# Nanobody swaps against a Rhodobacterales aldolase

The target was an aldolase from Rhodobacterales. Its site was a helical surface on which alanines, leucines and a proline lay among charged and polar side chains.

Target sequence: MLARGAGFDFCLVDMEHGPLGMDALGQIAASGIAAGYPVWGRVSGPASADLARVLDCGASGLIVPHVDSAEDARRIVRACRFAPLGKRSLPAPLPALDYALLPAVKFCEDAGRNVIIAAMIESAAGLEAAPEIAAVEGIDLLVIGTNDLADGLGLRGQPDHTDMRAAFHRVAQAAAHHGKDFGVMGLPPHLVKSHAPDATWIVATNDTNLMIEGGATAIGRFCN

Starting nanobody (VHH): QVQLVESGGGLVQVGGSLRLSCVVSGSTFDNRLIGWYRQAPGKRREMVADIWGKLSPMYAGSVKGRFTISRDNAKKTSYLQMNNVKPEDTGVYYCRLIDDGDYWGQGTQVTVSS

Modelled complex:
Amino acid sequence: MLARGAGFDFCLVDMEHGPLGMDALGQIAASGIAAGYPVWGRVSGPASADLARVLDCGASGLIVPHVDSAEDARRIVRACRFAPLGKRSLPAPLPALDYALLPAVKFCEDAGRNVIIAAMIESAAGLEAAPEIAAVEGIDLLVIGTNDLADGLGLRGQPDHTDMRAAFHRVAQAAAHHGKDFGVMGLPPHLVKSHAPDATWIVATNDTNLMIEGGATAIGRFCN
Amino acid sequence: QVQLVESGGGLVQVGGSLRLSCVVSGSTFDNRLIGWYRQAPGKRREMVADIWGKLSPMYAGSVKGRFTISRDNAKKTSYLQMNNVKPEDTGVYYCRLIDDGDYWGQGTQVTVSS
């Protein structure tokens, strides 16, 4: 709820690089549903056992890192979409549907319509495959993981490099060509206009950085 | 001082071929992302093709198999070979360079007549 009060449009629970597990995601997502506030989850990759479970817990969006091929994207769709697009199992009534008891067809339509599936592009292989990844029906969003992509291109710490700008543009065009949205994670704010002017989804910061920056500012007020 | 100049536009009959050129000055050009875009009257400018370094060229679905993008680093020139053109290929074609900035040419008109 603090993220909503600060003016953020959604909250991301990062299960890839943080200590948070499915129990924490479930509690945060339930609170988000009650408040009408979108909660997203990030899993460990296309082979994660948690792909559908993040959605079943009531997340409005799923971020899958390390998507390096169209086959990875199809694996995600298979796990995360109901038939005919995929093979997602029919669960008990879901938090995202206010636990309504619905006929199976209506249930699948409502649950599927309420979620966004994002494939993260963060490697040289993912960059090469971005057009084919974007073409996969059931993927809604391509997201660049800026730091990992830079590292995979030999540009660690150089997000302003010309090749980074070109990579962002190429992924954005691949998404746009297939009618998909484009997003960024870890891009410095001053580079958004130059690298990602078409981005509709942005991870602005995280709680660790906010605590450090806010703490430094608060302490600084007493050091005058 | 980066400048892009398109040429080779004109009138072409349905099913015909046309080759567009984009000459770049004021840039190193090598390994930069070069794209071709087009805009029909009353429509948004859309990507047609791009080429970047050693990655496979990317094409819009509507032109894939008919158009070919290429580059000549020695001449600092990108080419768009347009084969089997259709009436929907009519529009102003723009060259775009991603370098230290985002640079556009002035455009060249392509008109496909039946």
């Amino acid at each position: 709820m603090l993220a909503r009060g600060a003016g953020f449009d959604f909250c991301l629970v990062d299960m890839e690089h943080g200590p948070l597990g499915m129990d924490a995601l479930g509690q945060i997502a339930a609170s988000g549903i009650a408040a009408g506030y979108p909660v997203w989850g990030r899993v460990s990759g296309p082979a994660s056992a948690d792909l559908a479970r993040v959605l079943d817990c009531g997340a409005s969006g799923l971020i899958v890192p390390h998507v390096d091929s169209a086959e990875d994207a199809r694996r995600i769709v298979r796990a995360c979409r109901f038939a005919p697009l995929g093979k997602r199992s029919l669960p008990a009534p879901l938090p995202a549907l206010d636990y309504a008891l619905l006929p199976a067809v209506k249930f699948c339509e409502d649950a599927g319509r309420n979620v966004i599936i994002a494939a993260m592009i963060e490697s040289a292989a993912g960059l090469e495959a971005a057009p084919e990844i974007a073409a996969v029906e059931g993927i809604d969003l391509l997201v660049i993981g800026t730091n990992d992509l830079a590292d995979g291109l030999g540009l660690r710490g150089q997000p302003d490099h010309t090749d980074m700008r070109a990579a962002f543009h190429r992924v954005a065009q691949a998404a746009a060509h297939h009618g998909k949205d484009f997003g960024v994670m870890g891009l410095p704010p001053h580079l958004v206009k130059s690298h990602a002017p078409d981005a509709t989804w942005i991870v602005a910061t995280n709680d660790t950085n906010l605590m450090i920056e806010g703490g430094a500012t608060a302490i600084g007020r007493f050091c005058n | 001082q980066v400048q892009l100049v398109e040429s080779g536009g004109g009138l072409v009959q349905v099913g015909g071929s046309l080759r567009l050129s984009c000459v770049v000055s004021g840039s190193t050009f090598d390994n930069r992302l070069i794209g071709w875009y087009r805009q029909a009257p009353g429509k948004r400018r859309e990507m047609v093709a791009d080429i970047w370094g050693k990655l496979s060229p990317m094409y819009a679905g509507s032109v894939k198999g008919r158009f070919t993008i290429s580059r000549d680093n020695a001449k600092k020139t990108s080419y768009l070979q347009m084969n089997n053109v259709k009436p929907e290929d009519t529009g102003v074609y723009y060259c775009r360079l991603i370098d230290d900035g985002d640079y556009w040419g002035q455009g060249t008109q392509v008109t496909v007549s039946s």

All structures and binding effects described here were computed and, however believable, have not been measured. Numbering is sequential along each chain, rather than by an antibody scheme; residues cited up to 114 are the binder's, and higher ones are the target's.

At the start, CDR2 lay across target L127, E128 and R170, CDR1 touched A166, and CDR3 met R165 and H169. Each round applied one or two swaps to the incumbent, the best design so far.

## CDR2 and CDR3 along the target helix

In round 1, W52→M came out far behind in the prediction. The CDR2 tryptophan had covered target L127, D163, A166 and A167, and with methionine the binder could not be placed reliably. A broad, rigid ring probably fitted this alanine-rich patch better than a flexible chain.

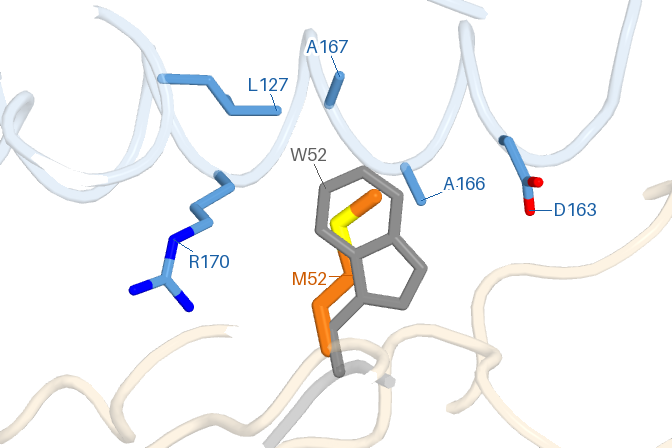
W52→M beside target L127, D163, A166, A167 and R170, with the old side chain gray, the new one orange and target residues blue. Each close-up shows one of several predicted models, with close polar atoms joined by dashes; the description keeps to bonds found in a majority of the models.

Round 2 introduced G101→Q, and predicted binding improved. Both residues at this CDR3 position only grazed target R165. Elsewhere, binder K54 gained a salt bridge to D163, L33 reached R170, and the backbone hydrogen bond to R165 passed from D100 to D99. Replacing a flexible glycine may have settled the loop differently. The swap was carried forward.

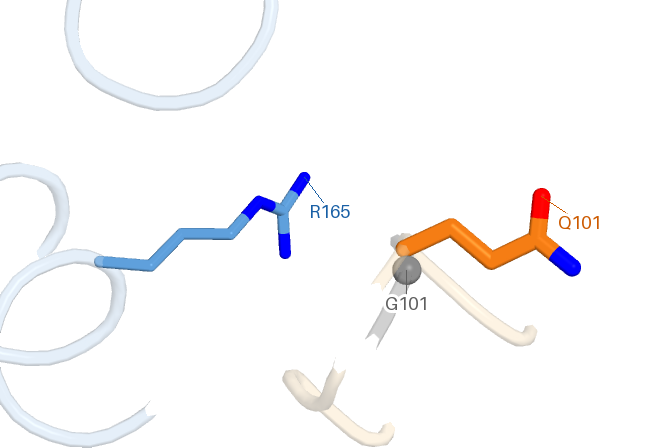
G101→Q with target R165.

## Around target A166 and H169

With L33→Y + D99→N in round 3, predicted affinity was much lower. In CDR1, tyrosine kept leucine's contact with target A166 but lost R170. In CDR3, asparagine retained the backbone bond to R165 and added one to T162, while the K54 salt bridge disappeared. Either swap could have been responsible.

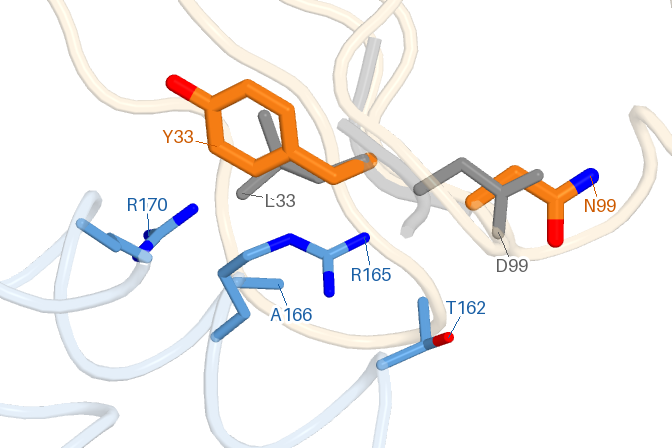
L33→Y + D99→N near target T162, R165, A166 and R170.

Round 4 tested L33→F alone, and the modelled interface deteriorated sharply. Leucine had rested against target A166 and R170, whereas phenylalanine yielded no dependable binding arrangement. This suggested too little room for an aromatic ring, which could also explain round 3.

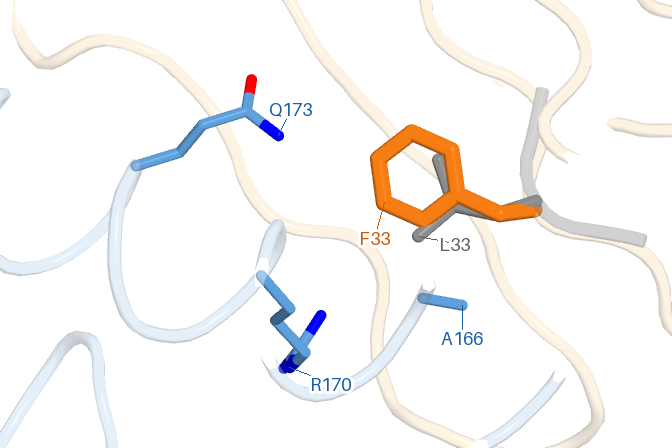
L33→F with target A166, R170 and Q173.

I98→L, in round 5, left predicted binding essentially unchanged. The CDR3 leucine still lay against target R165 and H169 and added A166. Binder R32 gained contact with T162, but losses included the salt bridge from D50 to R170. Either aliphatic isomer seemed acceptable, and the incumbent kept isoleucine.

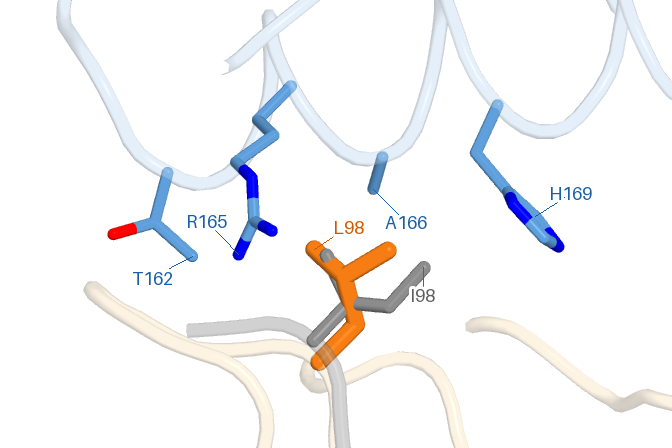
I98→L among target T162, R165, A166 and H169.

Round 6 combined L33→W + P57→H and fell far behind in the prediction. No trustworthy complex emerged. Binder L33 had touched target A166 and R170, while P57 in CDR2 had only brushed R170. Crowding at position 33 was again plausible, although removing the proline may also have disturbed its loop.

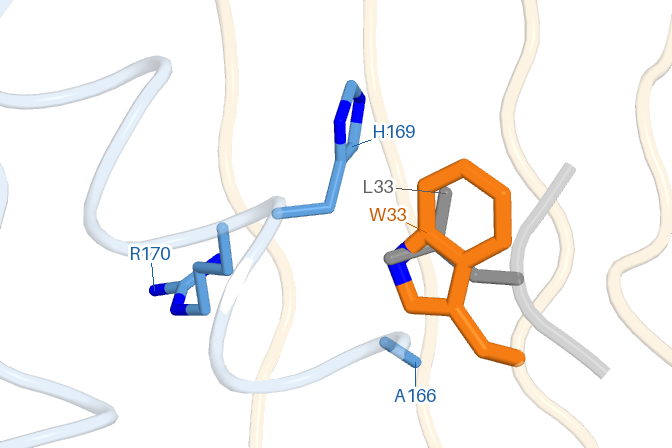
L33→W next to target A166, H169 and R170.

## CDR2 around target L127 and P131

Predicted binding was greatly reduced by M58→S in round 7. Methionine had stretched across target P131, R170, Q173 and A174, and the serine variant found no convincing orientation. A short, polar side chain probably could not replace that nonpolar coverage.

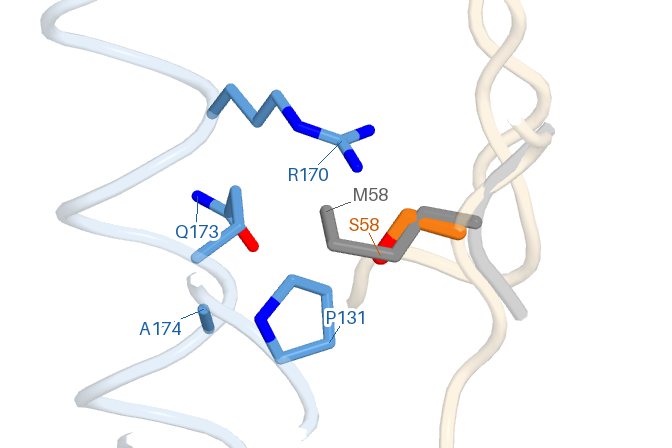
M58→S with target P131, R170, Q173 and A174.

In round 8, L55→F gave higher predicted affinity. Phenylalanine kept the contacts with target L127 and E128 and exchanged R170 for A124. The ring may have covered this partly nonpolar patch well enough to outweigh losses elsewhere, including the salt bridge from binder D50 to R170. This design became the incumbent.

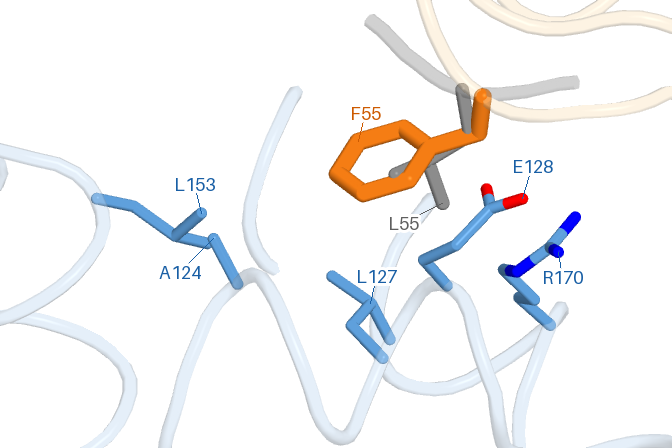
L55→F beside target A124, L127, E128, L153 and R170.

## CDR1 and its neighbouring loops

Round 9 paired L33→P + D99→S, and the modelled interface improved. Proline touched target A166 and H169, as leucine had in the incumbent, and serine preserved the backbone bond to R165. Binder R32 gained packing and a hydrogen bond at T162, and framework Y37 bonded to Q173, although W52 and M58 shed some contacts. The pair may have reseated the binder, but neither swap could be credited alone. Both were kept.

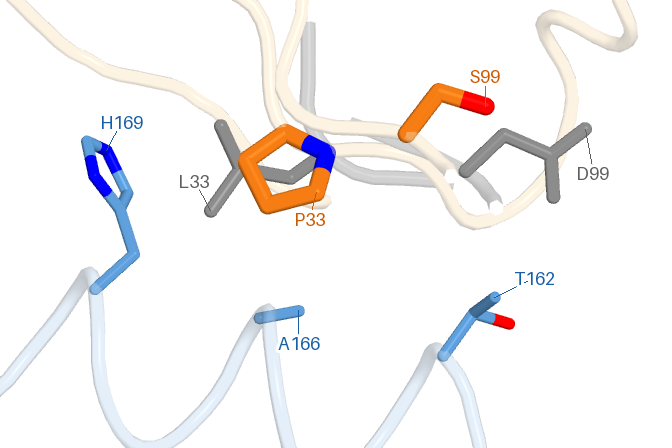
L33→P + D99→S with target T162, A166 and H169.

F55→W + D102→G made predicted affinity far lower in round 10. Binder F55 had covered target A124, L127, E128 and R170, and D102 in CDR3 had formed a salt bridge with R165. The variant had no reliable placement, so an oversized ring, the missing charge or both could have been the cause.

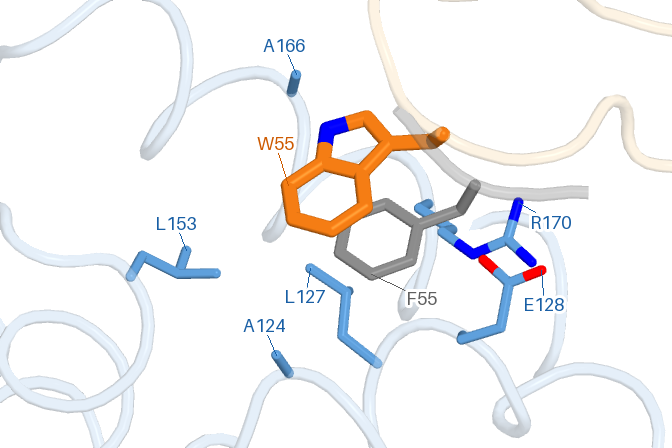
F55→W among target A124, L127, E128, L153, A166 and R170.

In round 11, T28→E came out about level in the prediction. Neither residue at this CDR1 position held a lasting contact with the target, which probably explained why the added charge mattered little. The incumbent stood.

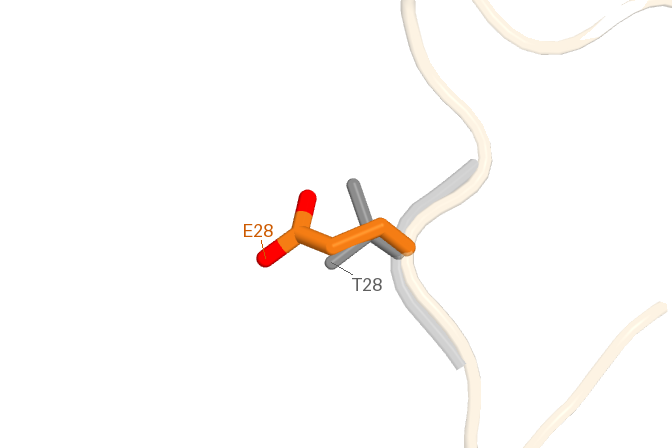
T28→E, with no target residue near enough to draw.

The modelled interface deteriorated severely with P33→K in round 12. Lysine still touched target A166 but lost H169 and brought its positive charge close to R170. Binder D50 also lost its hydrogen bond to H169. Repulsion likely compounded the difficulty of fitting a long side chain here.

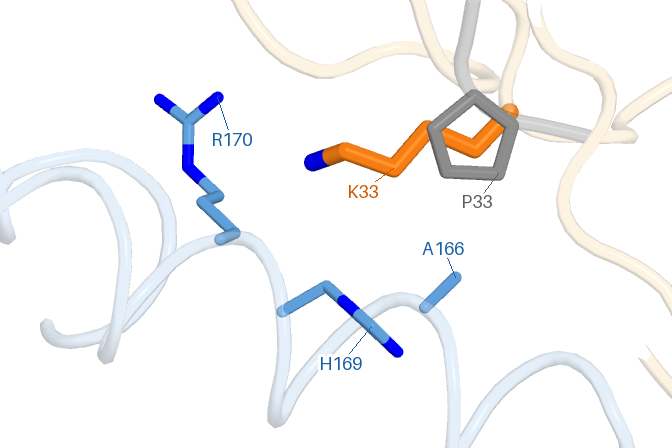
P33→K near target A166, H169 and R170.

## CDR3 and target R165

Round 13 brought I98→D, which reduced predicted binding. Aspartate traded isoleucine's packing against target H169 for a salt bridge with R165. Binder P33 and D50 also lost their contacts with H169, while R32 and R96 gained polar ones. Nonpolar cover for the histidine appeared more valuable than the new charge pairs.

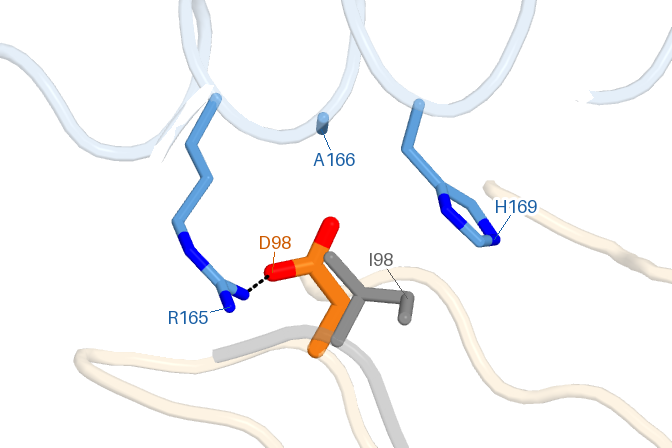
I98→D with target R165, A166 and H169.

After D102→Y in round 14, predicted affinity was much lower. The salt bridge to target R165 vanished, and tyrosine merely skimmed H169, P197 and D198. This single swap pointed to a need for negative charge at position 102, whose loss might also have accounted for round 10.

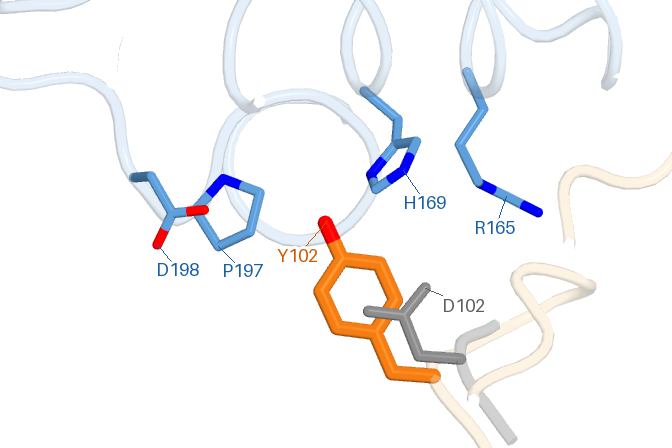
D102→Y beside target R165, H169, P197 and D198.

In round 15, R32→Y + S99→N came out behind in the prediction. Tyrosine stayed against target T162 without arginine's hydrogen bond, and asparagine kept the backbone bond to R165. Binder Y37 lost its packing against Q173. The missing T162 bond may have mattered, but the swaps were not tested separately.

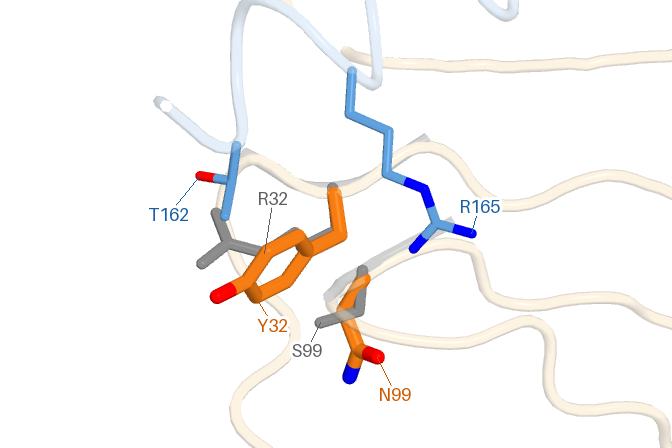
R32→Y + S99→N with target T162 and R165.

S99→I lowered predicted affinity in round 16. The backbone bond to target R165 survived, yet binder R32 lost its hold on T162 and Y37 its packing against Q173. The branched side chain may have acted indirectly, by shifting the loops.

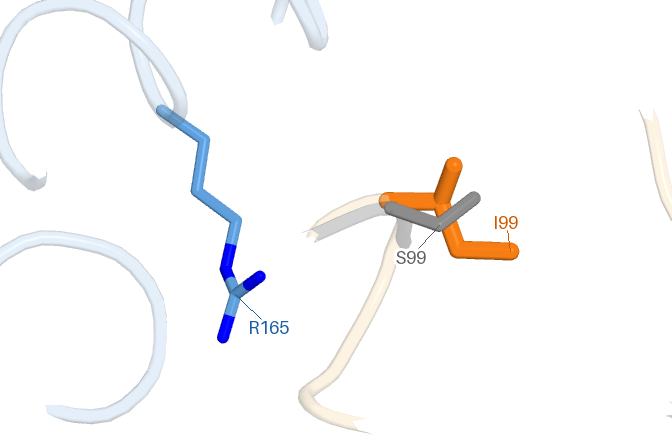
S99→I next to target R165.

## CDR2 between target E128 and H177

Round 17 tested M58→E, and predicted binding was strongly reduced. Glutamate kept target P131 and gained a hydrogen bond to H177, but left R170, while binder F55 lost A124. Together with the serine result, this implied that position 58 needed nonpolar character, and that length alone was insufficient.

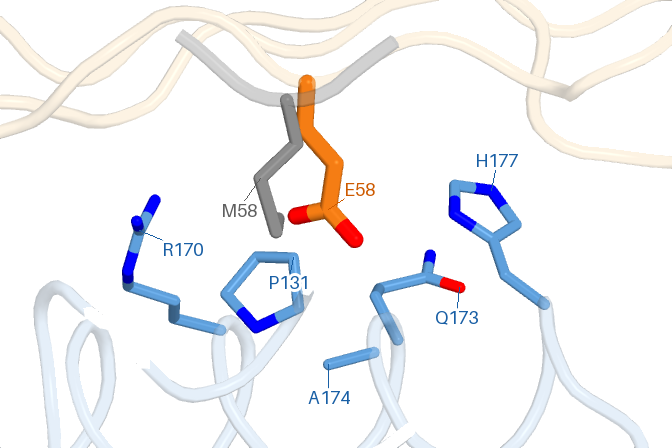
M58→E among target P131, R170, Q173, A174 and H177.

With S56→Y + S99→W in round 18, the design fell far behind in the prediction. Binder S56 had bonded to target E128 through its side chain and made backbone bonds with E128 and R170, while S99 had made one with R165. No credible complex formed in the model. Either bulky ring could have disrupted these close approaches.

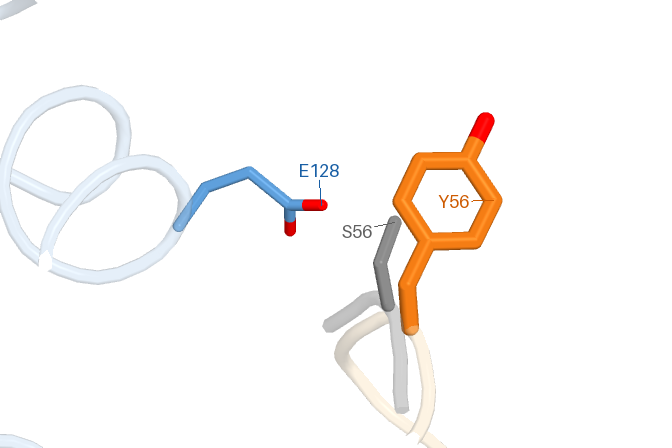
S56→Y with target E128.

## The whole interface

The best design overall was the incumbent from round 9, carrying L33→P + L55→F + D99→S + G101→Q. Its predicted affinity was far higher than that of the start, and its interface was modelled with confidence.

Final sequence: QVQLVESGGGLVQVGGSLRLSCVVSGSTFDNRPIGWYRQAPGKRREMVADIWGKFSPMYAGSVKGRFTISRDNAKKTSYLQMNNVKPEDTGVYYCRLISDQDYWGQGTQVTVSS

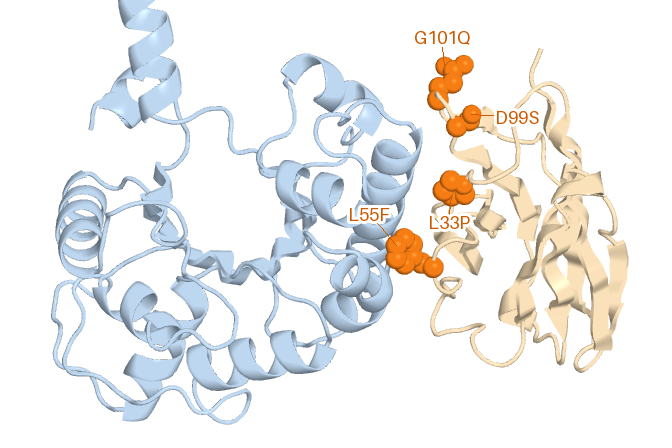
The final complex, with the target pale blue, the binder pale orange and side chains that differ from the start as orange spheres.

The predictions favored a largely nonpolar CDR2 surface: tryptophan at binder position 52 over target A166 and A167, phenylalanine at 55 over A124 and L127, and methionine at 58 against P131 and R170. Near target H169, they favored a compact nonpolar residue at 33, with proline in the best design, and isoleucine or leucine at 98.

Polar contacts surrounded this core. The best supported was the salt bridge from binder D102 to target R165. Binder K54 paired with D163, S56 with E128 and R32 with T162, though no single swap tested these. Serine was preferred to isoleucine at 99, and glutamine to glycine at 101, apparently through indirect effects.

The predictions argued against aromatic or positively charged residues at 33, methionine at 52, short polar or acidic residues at 58, aspartate at 98, and removal of the acid at 102. New hydrogen bonds or salt bridges did not compensate for giving up the nonpolar side chains at 58 and 98.